Antibody Fv mutations against a RelE/StbE family toxin

The target is an addiction module toxin of the RelE/StbE family from Eggerthellaceae.

Target sequence: MYRSINSPAFERDVKKCMKKHWDMGSFKAAISAILHSDEEPIPLKYNDHALSGNLQGKRELHVKGRTSDWLIMYEIVDGVVGFARTGGHDDLF

Starting Fv, each chain numbered sequentially: VH: QVQLVESGAEVKKPGSSVKVSCKASGGTFSDLIISWVRQAPGRGLEWMGRFDPKYGRTNYAQNFPGRVTITADKSTSTVYMELRSLTSDDTAVYYCAREDILIDADVWGQGTMVTVSS VL: AIRMTQSPSTLSASVGDRVTITCRASQTILFNLAWYQQKPGKAPKLLIYDAISLASGVPSRFSGSGSGTEFTLTISSLQPDDFATYYCQQDDFNSDITFGQGTRLEIK

In silico complex, binder last:
Amino acid sequence: MYRSINSPAFERDVKKCMKKHWDMGSFKAAISAILHSDEEPIPLKYNDHALSGNLQGKRELHVKGRTSDWLIMYEIVDGVVGFARTGGHDDLF
Amino acid sequence: QVQLVESGAEVKKPGSSVKVSCKASGGTFSDLIISWVRQAPGRGLEWMGRFDPKYGRTNYAQNFPGRVTITADKSTSTVYMELRSLTSDDTAVYYCAREDILIDADVWGQGTMVTVSS
Amino acid sequence: AIRMTQSPSTLSASVGDRVTITCRASQTILFNLAWYQQKPGKAPKLLIYDAISLASGVPSRFSGSGSGTEFTLTISSLQPDDFATYYCQQDDFNSDITFGQGTRLEIK
């Protein structure tokens, strides 16, 4: 399992998700899938994929799958997961 | 439905060790993350460590440096916690608990009283 | 290690009272907080997980709130069965699991 670091923006984003009463159980499952990705592939339902352009090196995962607007933006550097942002597509882009 | 049954109470002398067992029934053993938590009489809860059988990972609390070993026997669905170099401060009830990724410790063993006396 | 500090340490209340117990983490744990109830001679029982989510079979008079470093457990109308000791617990996946020191809720 990867070790992780949360950005200040990610911490603020998580507070927003909780205030909106979003499904934090699904969020925790998605976080766990990212953290265990050194040992098993992230499940396909999360539609995890690399980002490009000014976000090269970062990845995004869909918390509730392809029909969901809820994203987690993260990167993996030197065996550590850095959580950058989470929330709806419009909030992140 | 997962159930956890611990071994019986033990009385130990200072300087010895104790090995408490936690037998799981129900569920798939490879999915059962087991934590060990102790509680001295009249005191709070203290986490000792956990075992994740899916990844073969063990984590130990920093408060027990070199004193705790957690092992498992998959064939009997049993997790063991061994505490070495016992002192009277180790007199406590020792619990095993199943952690769930989605739900914290939702299943607990009945507790094992370990008394350390000279 | 992340220190968890509960307040108050002891709380006296009457049946029907609204009771609030607080838990403070020494650093952010996001929402990775659980609340447990423990009665003498019994194992702890999970009440709240993920700071706000009610565990199965737990009465709706229990609720959790908070995120980051400040969390509360609320009992909206205290019942006789609720006199017990309450613990908060954190697991942020990066550090040792730690518990608060406990809050003993006593009948007045």
């Amino acid at each position: 399992m990867y070790r992780s670091i949360n950005s200040p923006a990610f911490e603020r984003d998580v507070k927003k998700c909780m205030k909106k009463h979003w499904d934090m159980g699904s969020f925790k499952a998605a976080i766990s899938a990212i953290l265990h990705s050194d040992e098993e592939p992230i499940p396909l339902k999360y539609n995890d994929h690399a980002l490009s352009g000014n976000l090269q090196g970062k990845r995004e995962l869909h918390v509730k799958g392809r029909t969901s607007d809820w994203l987690i933006m993260y990167e993996i550097v030197d065996g550590v997961v850095g959580f950058a942002r989470t929330g709806g597509h419009d909030d992140l882009f | 439905q997962v159930q956890l049954v611990e071994s019986g109470a033990e009385v130990k002398k200072p300087g010895s060790s104790v090995k408490v067992s936690c037998k799981a029934s129900g569920g798939t053993f490879s999915d059962l993350i087991i934590s060990w938590v102790r509680q001295a009489p009249g005191r709070g809860l203290e986490w000792m460590g956990r075992f994740d059988p899916k990844y073969g990972r063990t984590n130990y609390a920093q408060n027990f440096p070199g004193r705790v070993t957690i092992t498992a026997d998959k064939s009997t669905s049993t997790v063991y916690m061994e505490l070495r170099s016992l002192t009277s401060d180790d007199t406590a009830v020792y619990y095993c608990a199943r952690e769930d990724i989605l739900i914290d410790a939702d299943v607990w063993g009945q507790g094992t009283m370990v008394t350390v006396s000279s | 290690a992340i220190r968890m500090t509960q307040s108050p340490s002891t709380l006296s209340a009457s049946v029907g009272d609204r009771v609030t117990i607080t838990c403070r983490a020494s650093q952010t744990i996001l929402f990775n907080l659980a609340w447990y109830q423990q009665k003498p001679g019994k194992a702890p029982k999970l009440l709240i997980y993920d700071a706000i989510s009610l565990a199965s079979g737990v009465p709706s008079r229990f609720s959790g709130s908070g995120s980051g470093t400040e969390f509360t457990l609320t009992i909206s109308s205290l019942q006789p069965d609720d006199f017990a000791t309450y613990y908060c617990q954190q697991d942020d996946f990066n550090s040792d699991i730690t518990f608060g020191q406990g809050t003993r809720l006593e009948i007045k």

All structures and binding effects here are predicted by computation, not measured in the laboratory.

1. VH L102Y/VL F93L changes two CDR3 residues: L102 rests on target A29, and F93 on target K28. If these mutations are made, binding is likely to be poorer than for the starting design, which remains the incumbent. The mutant cannot be placed reliably, so its contacts are unknown. Tyrosine may crowd the helix at A29, or leucine may cover less of K28.

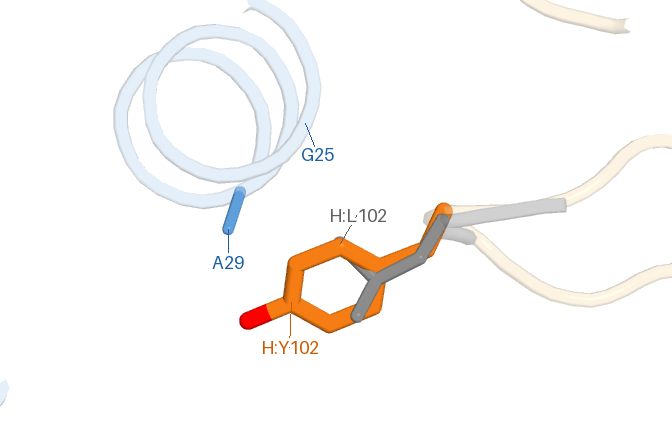
VH L102Y near target G25 and A29, with the old side chain gray, the new one orange and target residues blue. Dashes in these pictures mark polar contacts in a single prediction; the discussion ignores those that don't recur across predictions.

2. VL L30N replaces a CDR-L1 leucine lying against target E11 and V14. In terms of predicted binding, the mutant is far inferior to the incumbent, and no dependable pose emerges. Asparagine is similar in size but polar, so the likely cost is the hydrophobic contact with V14.

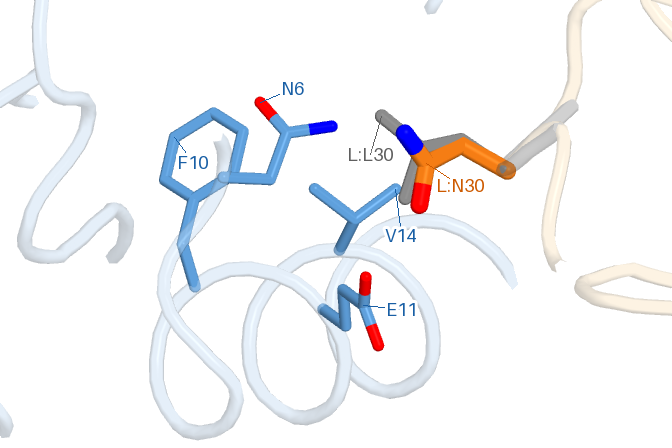
VL L30N, laid onto the earlier design's pose, with target N6, F10, E11 and V14.

3. VH K54Y/D104S removes a CDR-H2 salt bridge to target E40 and a CDR-H3 aspartate that grazes target K28. This mutant is expected to bind much worse, and its position on the target is uncertain. Each mutation removes a charge complementary to its target neighbor, and either could be responsible.

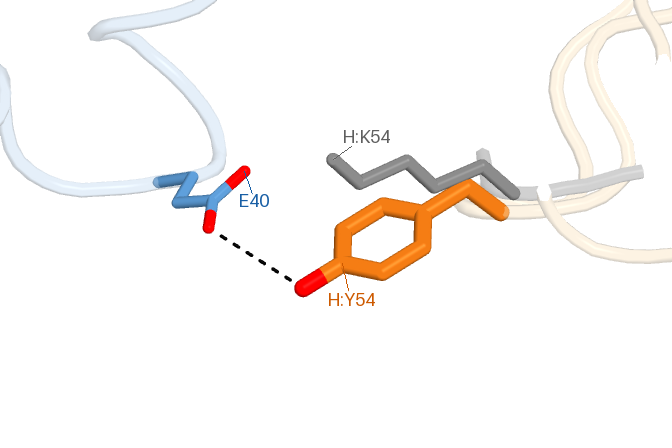
VH K54Y beside target E40.

4. VL T28Y/F31Y alters T28, which touches target E11, and F31, which sits among target V14, M18, M24, F27 and K28. When the pair is modeled, the complex is strongly destabilized and has no well-defined arrangement. A hydroxyl may be costly to bury in this largely nonpolar patch, though the added bulk at 28 could also matter.

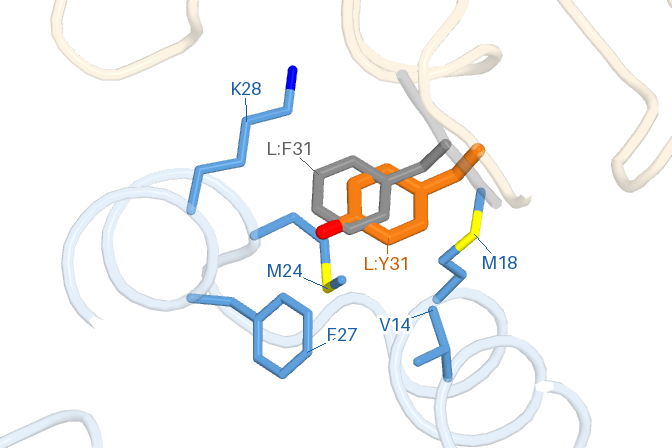
VL F31Y with target V14, M18, M24, F27 and K28.

5. VL F31L/F93R takes one aromatic ring from that same patch and another from target K28. With these mutations, binding is likely to be far poorer. The model gives no trustworthy contacts. Leucine may underfill the patch, and arginine would bring a positive charge close to the lysine.

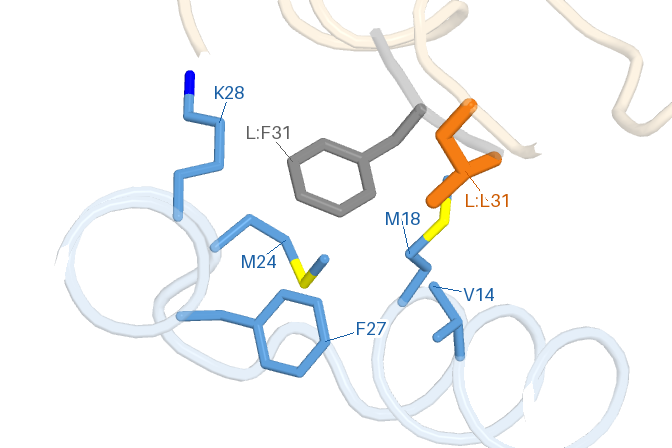
VL F31L among target V14, M18, M24, F27 and K28.

6. VH D104S/VL F31L combines two earlier mutations, at the aspartate near target K28 and the phenylalanine in the nonpolar patch. For binding, this presumably leaves the mutant far behind the incumbent, again without a settled pose. Every mutant lacking F31 fares badly, which suggests that the ring matters, but each also carries a second mutation.

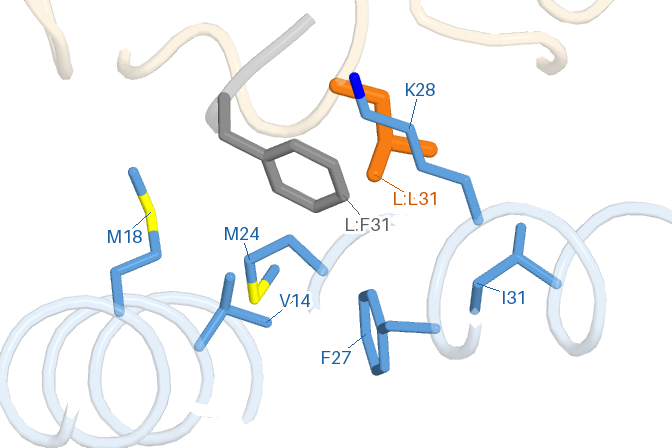
VL F31L with target V14, M18, M24, F27, K28 and I31.

7. VH Y55S/VL F93E replaces Y55, which lies against target H36, E39 and E40 and hydrogen-bonds to E40, along with F93 on target K28. The prediction is much weaker binding, with no clear docking position. Serine is probably too short to keep the tyrosine's contacts. Glutamate could in principle pair with K28, but it gives up the ring's nonpolar surface.

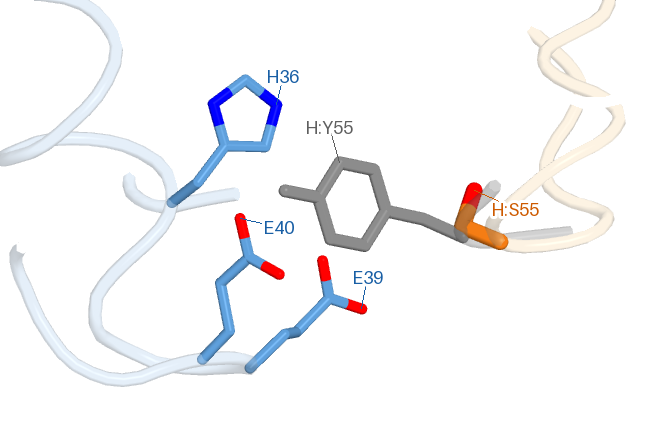
VH Y55S, overlaid on the earlier design's pose, with target H36, E39 and E40.

8. VH E99D/VL I52R shortens a CDR-H3 glutamate with no lasting target contact and replaces a CDR-L2 isoleucine that just reaches target M18. When both are modeled, the complex is stabilized, and this mutant becomes the incumbent. R52 lies along M18 and hydrogen-bonds to its backbone, VL F93 gains contact with target L35, and D99 still has no steady partner. Arginine's long stem and terminal donors plausibly suit this spot, although the two mutations are not tested separately.

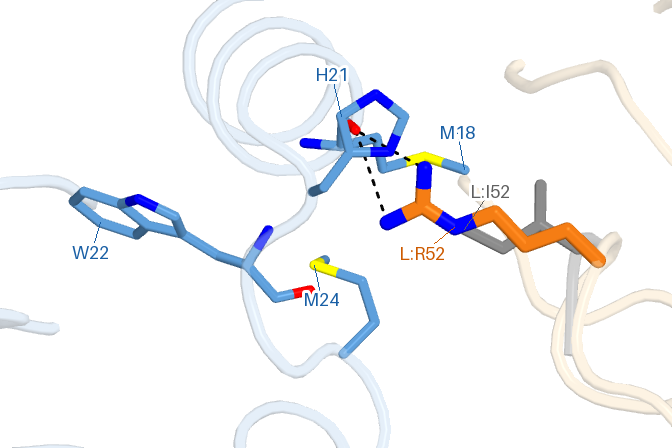
VL I52R with target M18, H21, W22 and M24.

9. VH I101L swaps a CDR-H3 isoleucine that lightly brushes target K28, S32 and H36. If this mutation is made, binding is likely to be comparable, so the incumbent stands. L101 hydrogen-bonds to K28 through its own backbone. That bond needs no particular side chain, which may be why the two isomers perform alike.

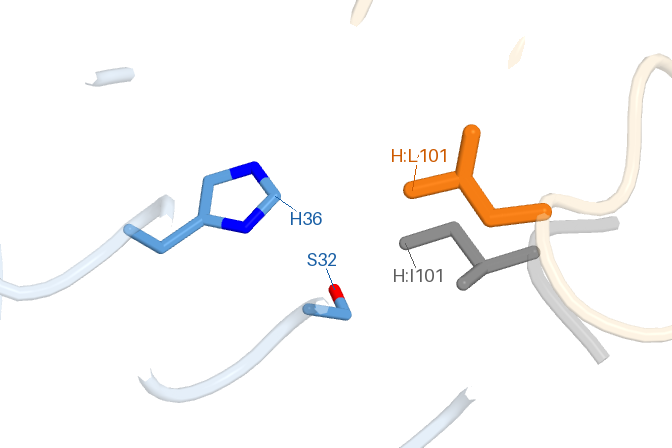
VH I101L near target S32 and H36.

10. VL N32L changes a CDR-L1 asparagine in marginal contact with target K28. In predicted binding, the mutant is superior to the incumbent and takes its place. L32 now packs against K28. Lysine has a long hydrocarbon stem below its charge, and leucine probably covers it better than a polar amide does.

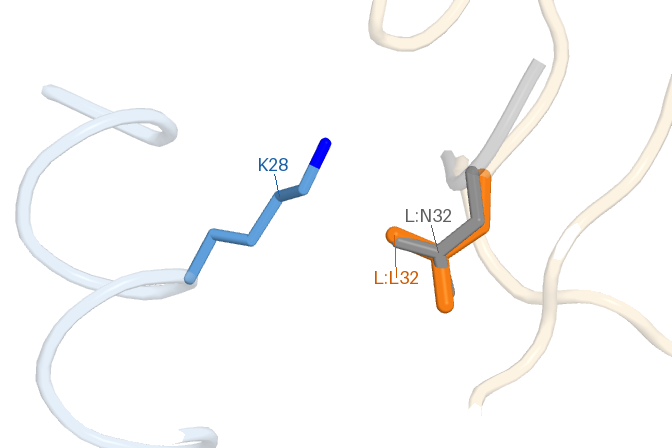
VL N32L beside target K28.

11. VL L32D puts an acid in place of the leucine resting on target K28. This mutant is expected to bind far worse and cannot be positioned with any certainty, so L32 stays. Despite the opposite charges, the ranking of leucine over both asparagine and aspartate suggests that this position needs nonpolar contact. VL D50 already pairs with the lysine in the starting design.

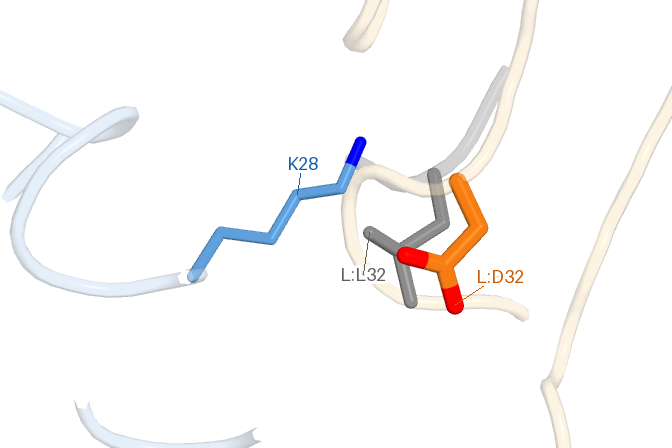
VL L32D, superposed on the earlier design's pose, with target K28.

12. VH D31E lengthens a CDR-H1 aspartate that has no consistent contact with the target. When it is modeled, the complex is essentially unaffected, and the incumbent is kept. E31 finds no steady partner either, as might be expected of a conservative change outside the contact surface.

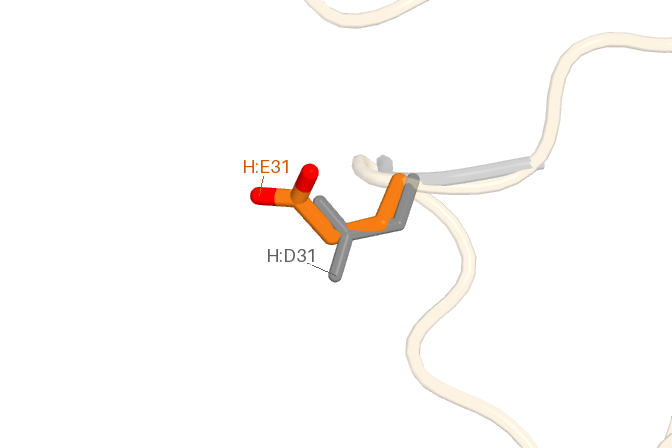
VH D31E, with no target residue close enough to be drawn.

13. VH Y55R/I101L changes Y55, which in the incumbent lies against target H36 and E39, and I101, whose backbone hydrogen-bonds to target K28. With both mutations, binding is likely to be better, and the mutant becomes the incumbent. R55 keeps the H36 contact and forms a salt bridge with target E40, while L101 only skims target K28 and S32. I101L alone made little difference in an earlier background, so Y55R is the likelier cause. Unlike serine, arginine is long enough to lie on H36, and its charge suits the neighboring glutamates.

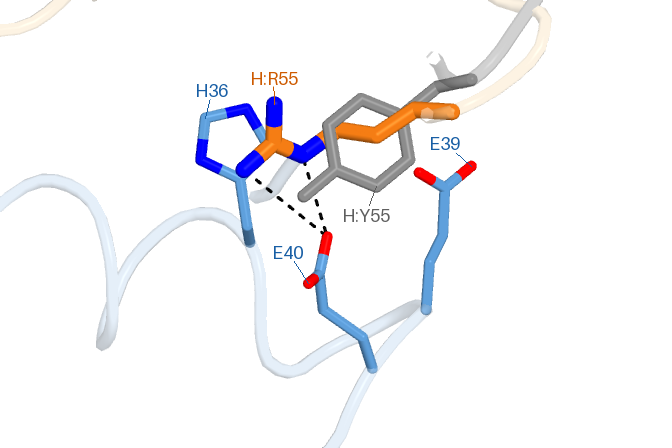
VH Y55R with target H36, E39 and E40.

14. VL L30I/N94F alters L30, on target E11 and V14, and N94 in CDR-L3. N94 sits against target S4, hydrogen-bonding to its side chain and backbone, and its own backbone bonds to target R3. In terms of binding, the mutant is presumably far inferior to the incumbent, with no reliable pose. Phenylalanine cannot make the amide's hydrogen bonds and is much bulkier, though isoleucine's different branching may also fit poorly at 30.

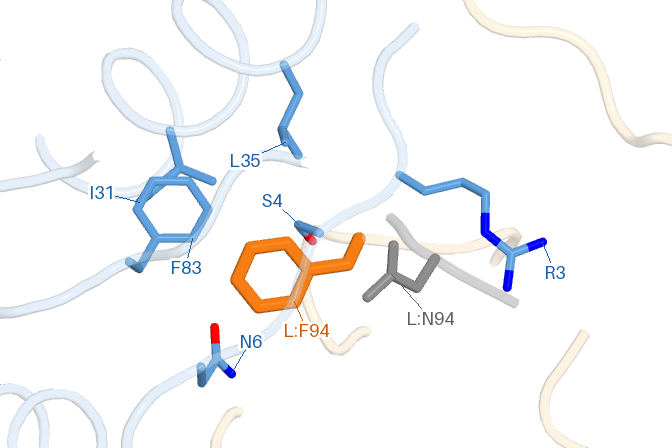
VL N94F with target R3, S4, N6, I31, L35 and F83.

15. VL T28M/R52Y replaces T28, which touches target E11, and R52, which lies along target M18 and bonds to its backbone. The mutant is predicted to bind worse and is not carried forward. M28 still contacts E11 and Y52 still contacts M18, but the hydrogen bond is gone. Its loss is the likeliest explanation, although an effect of T28M cannot be excluded.

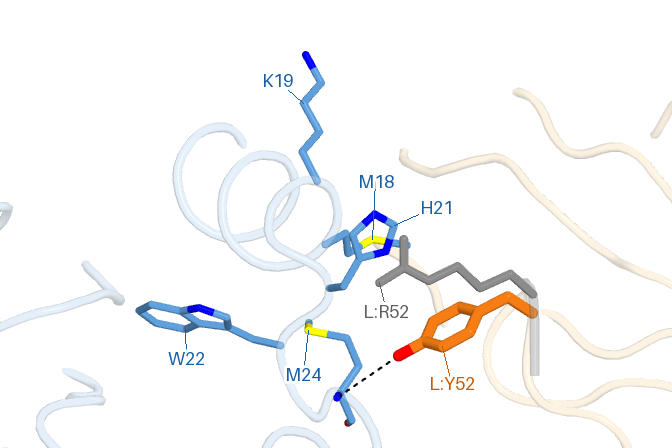
VL R52Y with target M18, K19, H21, W22 and M24.

The best design is mutant 13, which carries VH Y55R/E99D/I101L and VL N32L/I52R. It is predicted to bind far better than the starting Fv, with moderate confidence in the modeled interface.

Final Fv: VH: QVQLVESGAEVKKPGSSVKVSCKASGGTFSDLIISWVRQAPGRGLEWMGRFDPKRGRTNYAQNFPGRVTITADKSTSTVYMELRSLTSDDTAVYYCARDDLLIDADVWGQGTMVTVSS VL: AIRMTQSPSTLSASVGDRVTITCRASQTILFLLAWYQQKPGKAPKLLIYDARSLASGVPSRFSGSGSGTEFTLTISSLQPDDFATYYCQQDDFNSDITFGQGTRLEIK

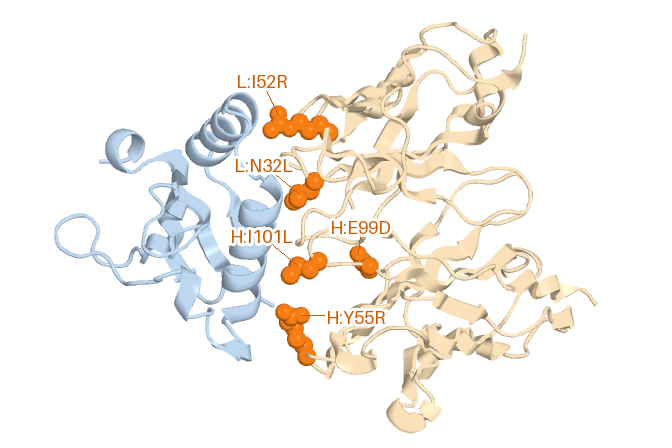
The final complex, with the target pale blue, the Fv pale orange and side chains that differ from the start as orange spheres.

Against this target, the predictions favor nonpolar side chains on the helical surface. VL F31 occupies the patch of target V14, M18, M24, F27 and K28, with VL L30 on target V14 and VH L102 on target A29. Target K28 appears to want both packing and charge pairing. In the final model VL L32 and F93 lie against it, with F93 extending to target I31, S32 and L35, while VL D50 and VH D104 form salt bridges to it.

Around this center, the predictions favor long basic side chains and hydrogen bonding: VH R55 and R57 pair with target E40 and E39, VL R52 bonds to the backbone of target M18, and VL N94 holds target R3 and S4. Conservative swaps at VH 31 and 101 appear tolerated. The clearest things to avoid are asparagine at VL 30 and aspartate at VL 32. On the weaker evidence of double mutants, it is also best not to replace VL F31, F93 or N94, lose the charge at VH 54, VH 104 or VL 52, or shorten VH 55.